# Reading a nanobody interface on a helix-turn-helix protein

The surface our nanobody covered was a patch of helices and a connecting loop, where greasy side chains lay beside polar ones. It belonged to a helix-turn-helix domain protein from Bacteroidota. Every structure and binding outcome here came from computation, and none was measured.

The target: MLFNLIGKSMAKREKVNLNRLRIVLAEKNKTNRWLAEQLGVTEGTVSKWATNTHQPTLETLYQISVLFKIDIHDLIESTLPKK

The starting nanobody: QVQLVESGGGPVEAGGSLRLSCAASGRTFSIFFMAWFRQAPGKEREFLSVLNHLGDVASIADSVKGRFTMSRDPAKITVYLQMNGLKPEDTAVYYCAASRQPLRGGYYRPDRYDDWGQGTQVTVSS

A model of the two together, with the target as the first chain:
Amino acid sequence: MLFNLIGKSMAKREKVNLNRLRIVLAEKNKTNRWLAEQLGVTEGTVSKWATNTHQPTLETLYQISVLFKIDIHDLIESTLPKK
Amino acid sequence: QVQLVESGGGPVEAGGSLRLSCAASGRTFSIFFMAWFRQAPGKEREFLSVLNHLGDVASIADSVKGRFTMSRDPAKITVYLQMNGLKPEDTAVYYCAASRQPLRGGYYRPDRYDDWGQGTQVTVSS
């Protein structure tokens, strides 16, 4: 019973995104390939960031924020409860 | 501002090897790409290789592919150019360059790079 409650809680948070790259790419109407070309990385690397399978470095997030002329915080999920 | 200092040049015999270093200082977090170029007397500056900010080779010129390898020290903003099988036609001043902006194509073009070192001479004797 305790394991079921912990399992439910873990499963509810199983897919927690840390970065918002997929959302920002969609908002800017840009592809993973386009971003890969701009940053000189592979499309596979960008895909792993966008799916949150791997995380971009802070330097990578800085570069993306400069490229899109957005706040770097737009690329990171908030950890605070918010509406 | 980013400051770039090349080192490791000098005379070398044909068939030999040489490793160039480029140390970056200043606002190094702003570096998007680092590249090696060379310029032989009377010729235009030639692109050799470029690394992205992750330390991966984004491109290398066909003229040196298989002989030259670009890499980065993972602990520092220092890039290297390992040159093997050197030929007299590799004689040139070798330059390190940094771009502080995302590439928009044309990483082989010198005008895409914001900061340049003073260069290091490589002289390959026969």
């Amino acid at each position: 019973m305790l394991f079921n409650l912990i399992g439910k809680s873990m499963a509810k948070r199983e897919k927690v995104n840390l970065n918002r790259l997929r959302i920002v790419l969609a908002e800017k109407n840009k592809t993973n390939r386009w971003l890969a070309e701009q940053l000189g990385v592979t499309e596979g690397t960008v895909s792993k960031w966008a799916t949150n399978t791997h995380q971009p470095t802070l330097e990578t997030l800085y570069q993306i924020s400069v490229l899109f002329k957005i706040d770097i915080h737009d690329l990171i999920e908030s950890t605070l409860p918010k509406k | 501002q980013v400051q770039l200092v090349e080192s490791g040049g000098g005379p070398v015999e044909a068939g030999g090897s040489l490793r160039l270093s480029c140390a970056a200082s200043g606002r190094t977090f702003s570096i998007f790409f680092m590249a090696w170029f060379r310029q032989a007397p009377g010729k235009e500056r030639e692109f050799l290789s470029v690394l992205n900010h992750l330390g991966d080779v984004a491109s290398i010129a066909d003229s040196v592919k298989g002989r030259f390898t670009m890499s980065r020290d993972p602990a520092k903003i220092t890039v290297y150019l390992q040159m093997n099988g050197l030929k007299p036609e590799d004689t040139a001043v070798y330059y390190c360059a940094a771009s502080r902006q995302p590439l928009r194509g044309g990483y082989y073009r010198p005008d895409r790079y914001d900061d340049w070192g003073q260069g290091t001479q490589v002289t390959v004797s026969s």

We number each chain sequentially, without an antibody scheme. The nanobody began with all three binding loops engaged: CDR1 against target L39, G40, Y62, Q63 and V66, CDR2 against G40, W49, E59, T60 and Q63, and CDR3 against L67. A script chose the mutations, always in the nanobody, and each variant was built on and compared with the best design so far.

## F29I + H53F

We begin with F29I + H53F. F29 lay against target Y62, while H53 touched E59, T60 and Q63, hydrogen-bonding to the last two. The variant ranked worse, and the model could not place it reliably. Phenylalanine cannot make histidine's side-chain hydrogen bonds, though either mutation could have been responsible.

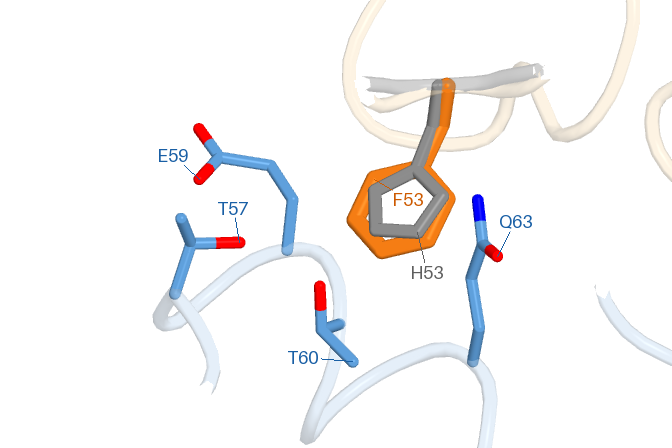
H53F near target E59, T60 and Q63, overlaid on the earlier pose, with the old side chain gray, the new orange and the target blue. Here and below, any dashes link polar atoms that lie close in one sampled model; the text counts only contacts that most of the models share.

## F29M + I31G

In CDR1, F29M replaced the ring beside target Y62, and I31G stripped a residue whose backbone bonded to Q63. The pair was expected to hurt. No dependable pose emerged; glycine may have loosened the loop, or the ring may have been missed.

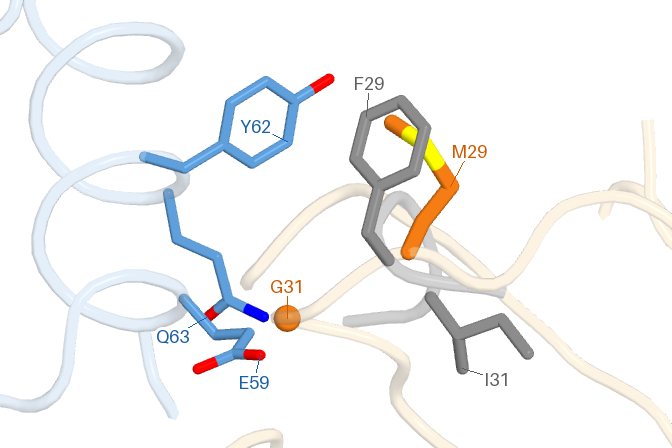
F29M + I31G on the earlier pose, near target Y62 and Q63.

## F33Y + R109E

F33Y added a hydroxyl to the ring covering target L39 and G40, while R109E reversed a CDR3 charge with no lasting target contact. By the model, binding became less likely. With the placement uncertain, neither mutation could be singled out.

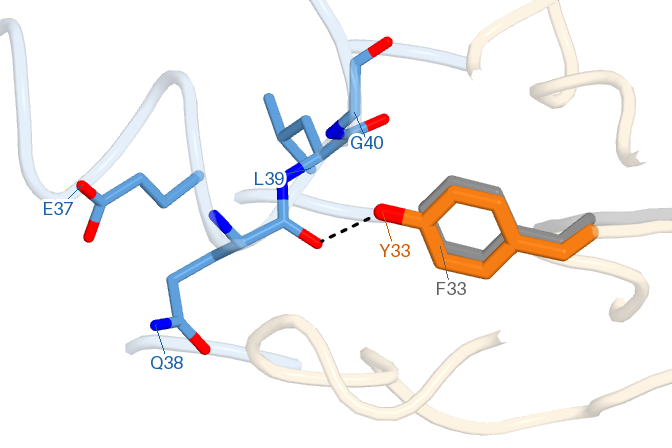
F33Y beside target L39 and G40.

## F32M + L54Q

F32 rested on target Q63 and V66, and L54 on W49. Together, F32M + L54Q ranked worse and left the pose unresolved. Polar glutamine may have suited the tryptophan less than leucine did, but it was not tested alone.

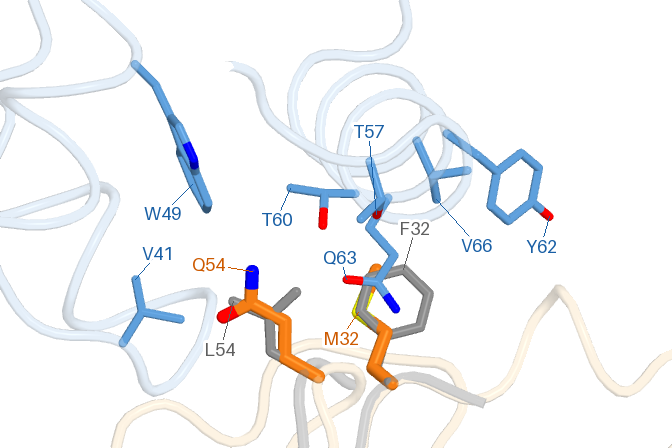
F32M + L54Q among target W49, Q63 and V66.

## L54Y

L54Y, by itself, put an aromatic ring in place of the leucine touching target W49. This was expected to hurt, and the model found no convincing arrangement. Perhaps the spot called for something both compact and nonpolar.

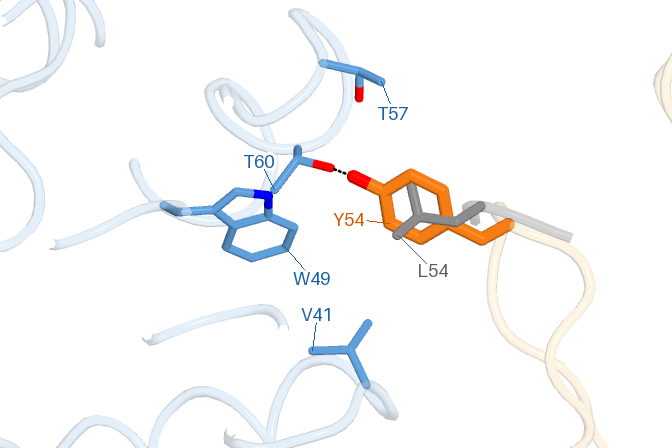
L54Y near target V41 and W49.

## H53W

H53W enlarged the CDR2 ring that met target E59, T60 and Q63. The variant ranked worse, without a trustworthy pose. Tryptophan can still donate a hydrogen bond, but its bulk and geometry probably fitted this polar site poorly.

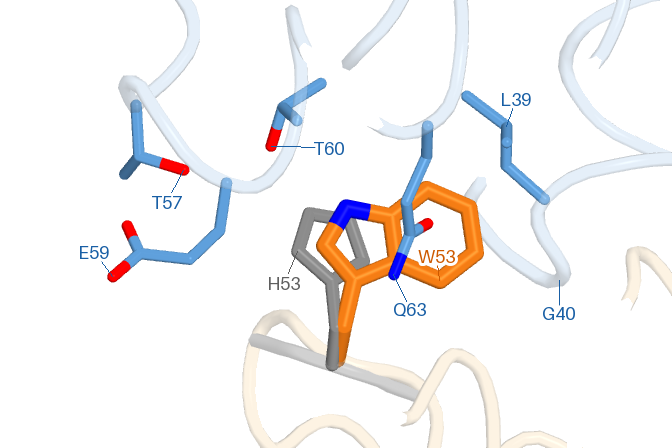
H53W on the earlier pose, near target E59, T60 and Q63.

## S30K

S30 only grazed target Y62. With S30K, the nanobody was less likely to bind, by the model, and had no clear placement. So light a contact explained little, though the loop may have needed a small residue here.

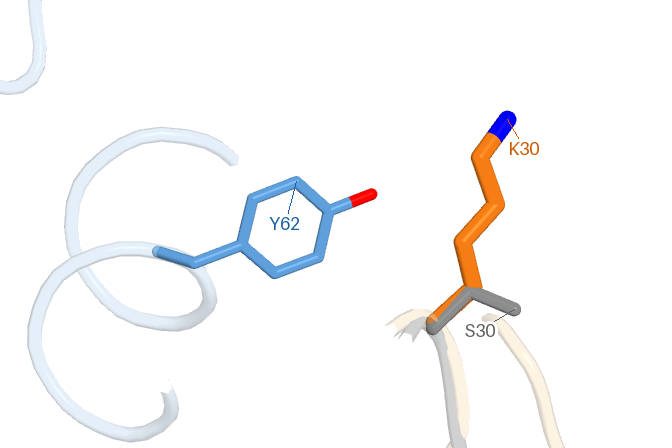
S30K on the earlier pose, beside target Y62.

## A58I

In CDR2, A58I enlarged an alanine that scarcely reached target G40. It ranked better and became the best design so far. Isoleucine now packed against G40. Glycine leaves its backbone exposed, and the longer nonpolar side chain plausibly covered it more fully.

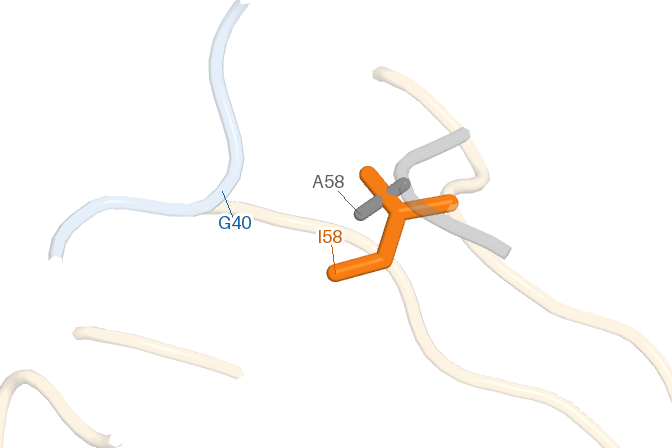
A58I beside target G40.

## F32L

F32 now touched target L39, Q63 and V66. Its mutation F32L ranked about the same and was not kept. Leucine retained only Q63, and the nanobody's H53 lost E59 and Q63. However, the backbones of F29 and S30 gained hydrogen bonds to Q63, and L54 reached target V41. Gains and losses apparently balanced.

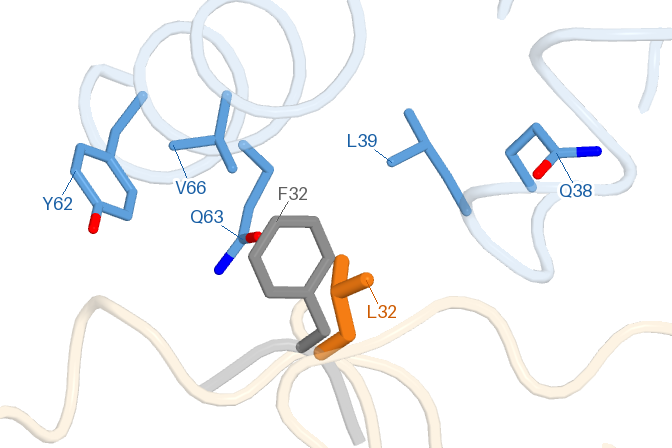
F32L near target L39, Q63 and V66.

## Q101K + R104V

Turning to CDR3, Q101K changed a residue with no persistent target contact, and R104V replaced an arginine lying against target Q38. The pair was expected to help, and both were carried forward. V104 met E37 as well as Q38, the nanobody's F32 gained target L67, and K101 still had no steady partner. Compact valine may have settled more closely against the helix, but the credit belonged to the pair.

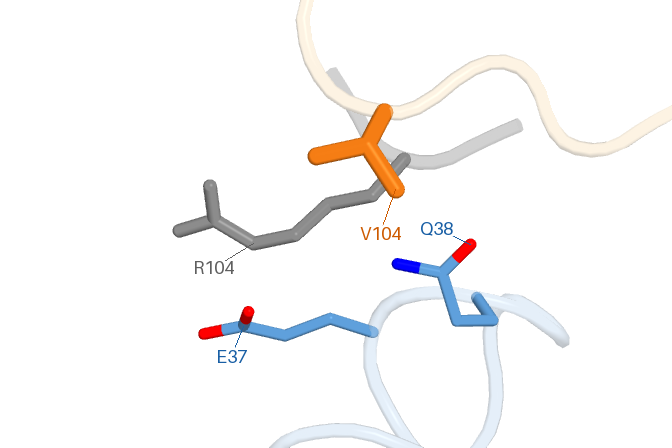
R104V beside target E37 and Q38.

## F33D

F33D exchanged the ring over target L39 and G40 for a short acid. By the model, this variant was far less likely to bind, and no reliable pose remained. Aspartate probably removed hydrophobic cover while putting a charge against leucine.

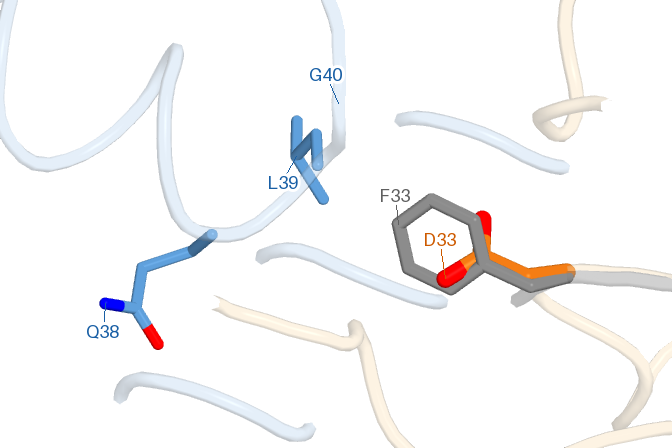
F33D on the earlier pose, near target L39 and G40.

## F29Y + F32M

Back in CDR1, F29 lay on target Y62, and F32 on L39, Q63 and L67. F29Y + F32M ranked better, giving a new best design so far. Y29 kept Y62 and added a backbone hydrogen bond to Q63. M32 held L39 and Q63 but gave up L67, and the nanobody's S30 eased off Y62. A retained ring and a flexible neighbour may together have reseated the loop. F32M had also appeared in a poorer variant, so its own contribution stayed uncertain.

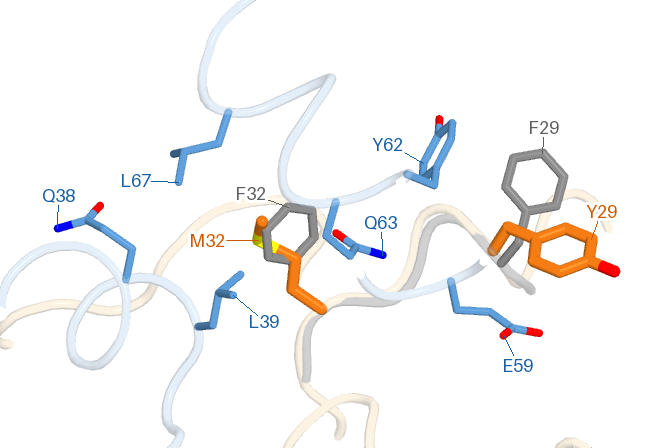
F29Y + F32M near target L39, Y62 and Q63.

## S30Y + I31V

S30Y enlarged a serine that brushed target Y62 and Q63, while I31V trimmed the isoleucine whose backbone bonded to Q63. The combination ranked far worse. Yet Y30 packed against Y62, and V31 kept the hydrogen bond. The contacts did not explain the drop.

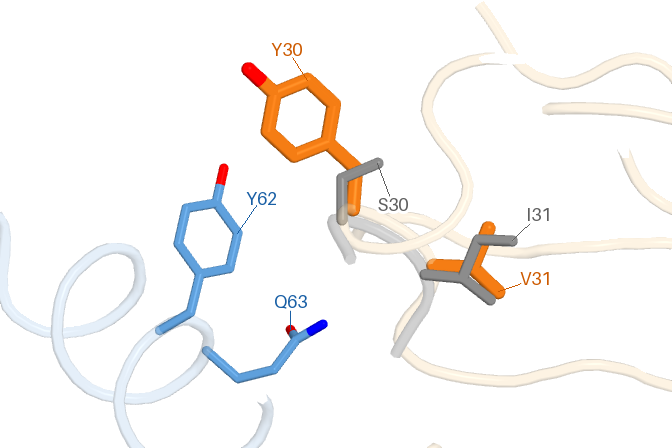
S30Y + I31V beside target Y62 and Q63.

## N52R + V104K

N52 hydrogen-bonded to the backbone of target G40, and V104 sat against E37 and Q38. N52R + V104K was expected to hurt greatly, and the model could not settle on a pose. Arginine may have been too long to reproduce asparagine's bond, and any attraction between lysine and E37 did not rescue the pair.

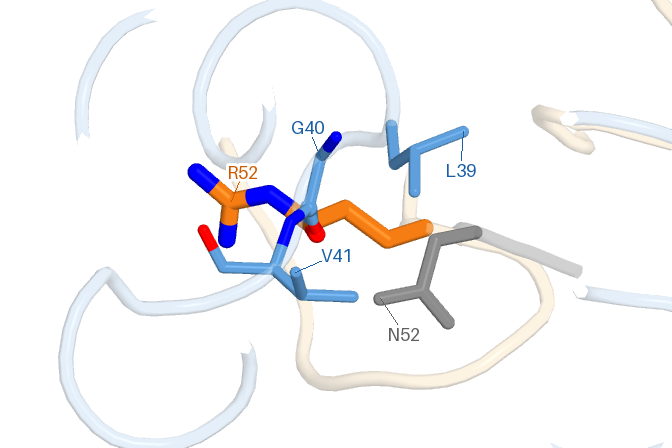
N52R near target L39, G40 and V41.

## I31N + I58Q

I31N + I58Q made two isoleucines polar, one bonded through its backbone to target Q63, the other by now only skimming G40. Binding was far less likely, by the model, and the placement was doubtful. Losing nonpolar bulk could have mattered at either position.

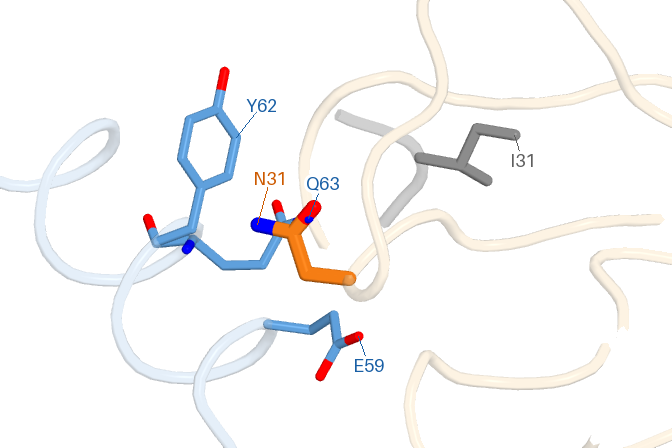
I31N on the earlier pose, near target Y62 and Q63.

## Y29R + S30A

Y29 lay against target Y62 and bonded to Q63, while S30 lightly touched both. Y29R + S30A ranked worse. R29 still reached Y62 but lost the backbone bond, A30 merely grazed Y62, and the nanobody's P102 lost target L67. As with isoleucine and methionine, the missing ring at position 29 was a plausible cause, though never isolated.

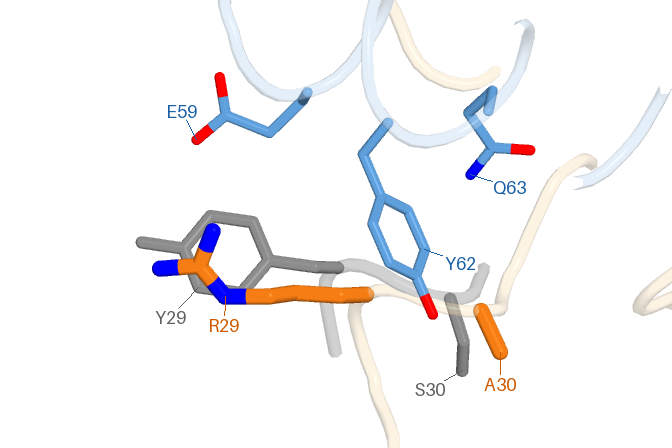
Y29R + S30A beside target Y62 and Q63.

## H53Y + V104A

H53 touched target E59, T60 and Q63, bonding to T60, and V104 covered E37 and Q38. H53Y + V104A was expected to hurt badly. Y53 preserved those contacts and added L39, but A104 had no steady hold on the target, and the nanobody's L54 lost W49. The larger ring may have displaced its neighbour while alanine fell short of the helix.

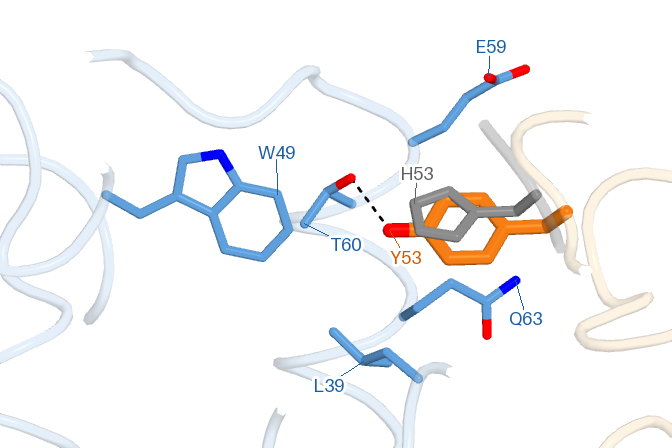
H53Y among target L39, E59, T60 and Q63.

## What the predictions favored

The best design overall carried F29Y + F32M + A58I + Q101K + R104V. It ranked far better than the start, with a moderately confident predicted interface.

Its sequence: QVQLVESGGGPVEAGGSLRLSCAASGRTYSIMFMAWFRQAPGKEREFLSVLNHLGDVISIADSVKGRFTMSRDPAKITVYLQMNGLKPEDTAVYYCAASRKPLVGGYYRPDRYDDWGQGTQVTVSS

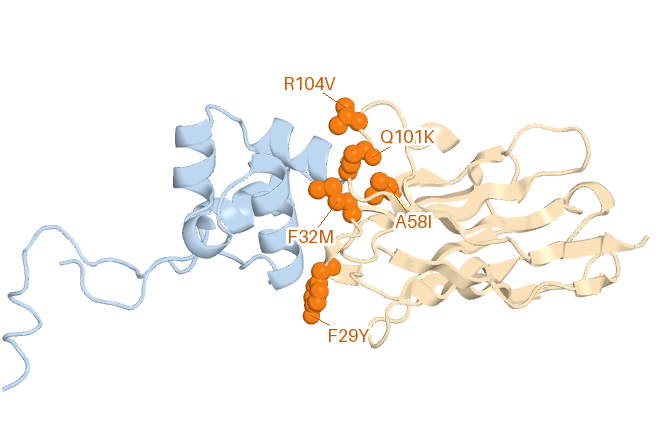
The final complex, with the target pale blue, the nanobody pale orange and the changed side chains as orange spheres.

In CDR1, the predictions favored an aromatic residue at 29 against target Y62, serine at 30, and isoleucine at 31, with the backbones of 29 and 31 bonding to Q63. Position 32 accepted several hydrophobic side chains, while 33 did best as phenylalanine over L39 and G40.

In CDR2, they favored asparagine at 52 for the target's G40 backbone, histidine at 53 for the polar patch around T60, leucine at 54 against V41 and W49, and isoleucine at 58 near G40. In CDR3, P102 lay against target Q38 and L67, and valine at 104, which arrived together with K101, covered E37 and Q38.

The clearest things to avoid were an acid at 33, lysine at 30, tryptophan at 53 and tyrosine at 54, each expected to hurt on its own. Overall, the predictions favored snug nonpolar packing around a few well-placed hydrogen bonds, and extra contacts alone did not guarantee a better rank.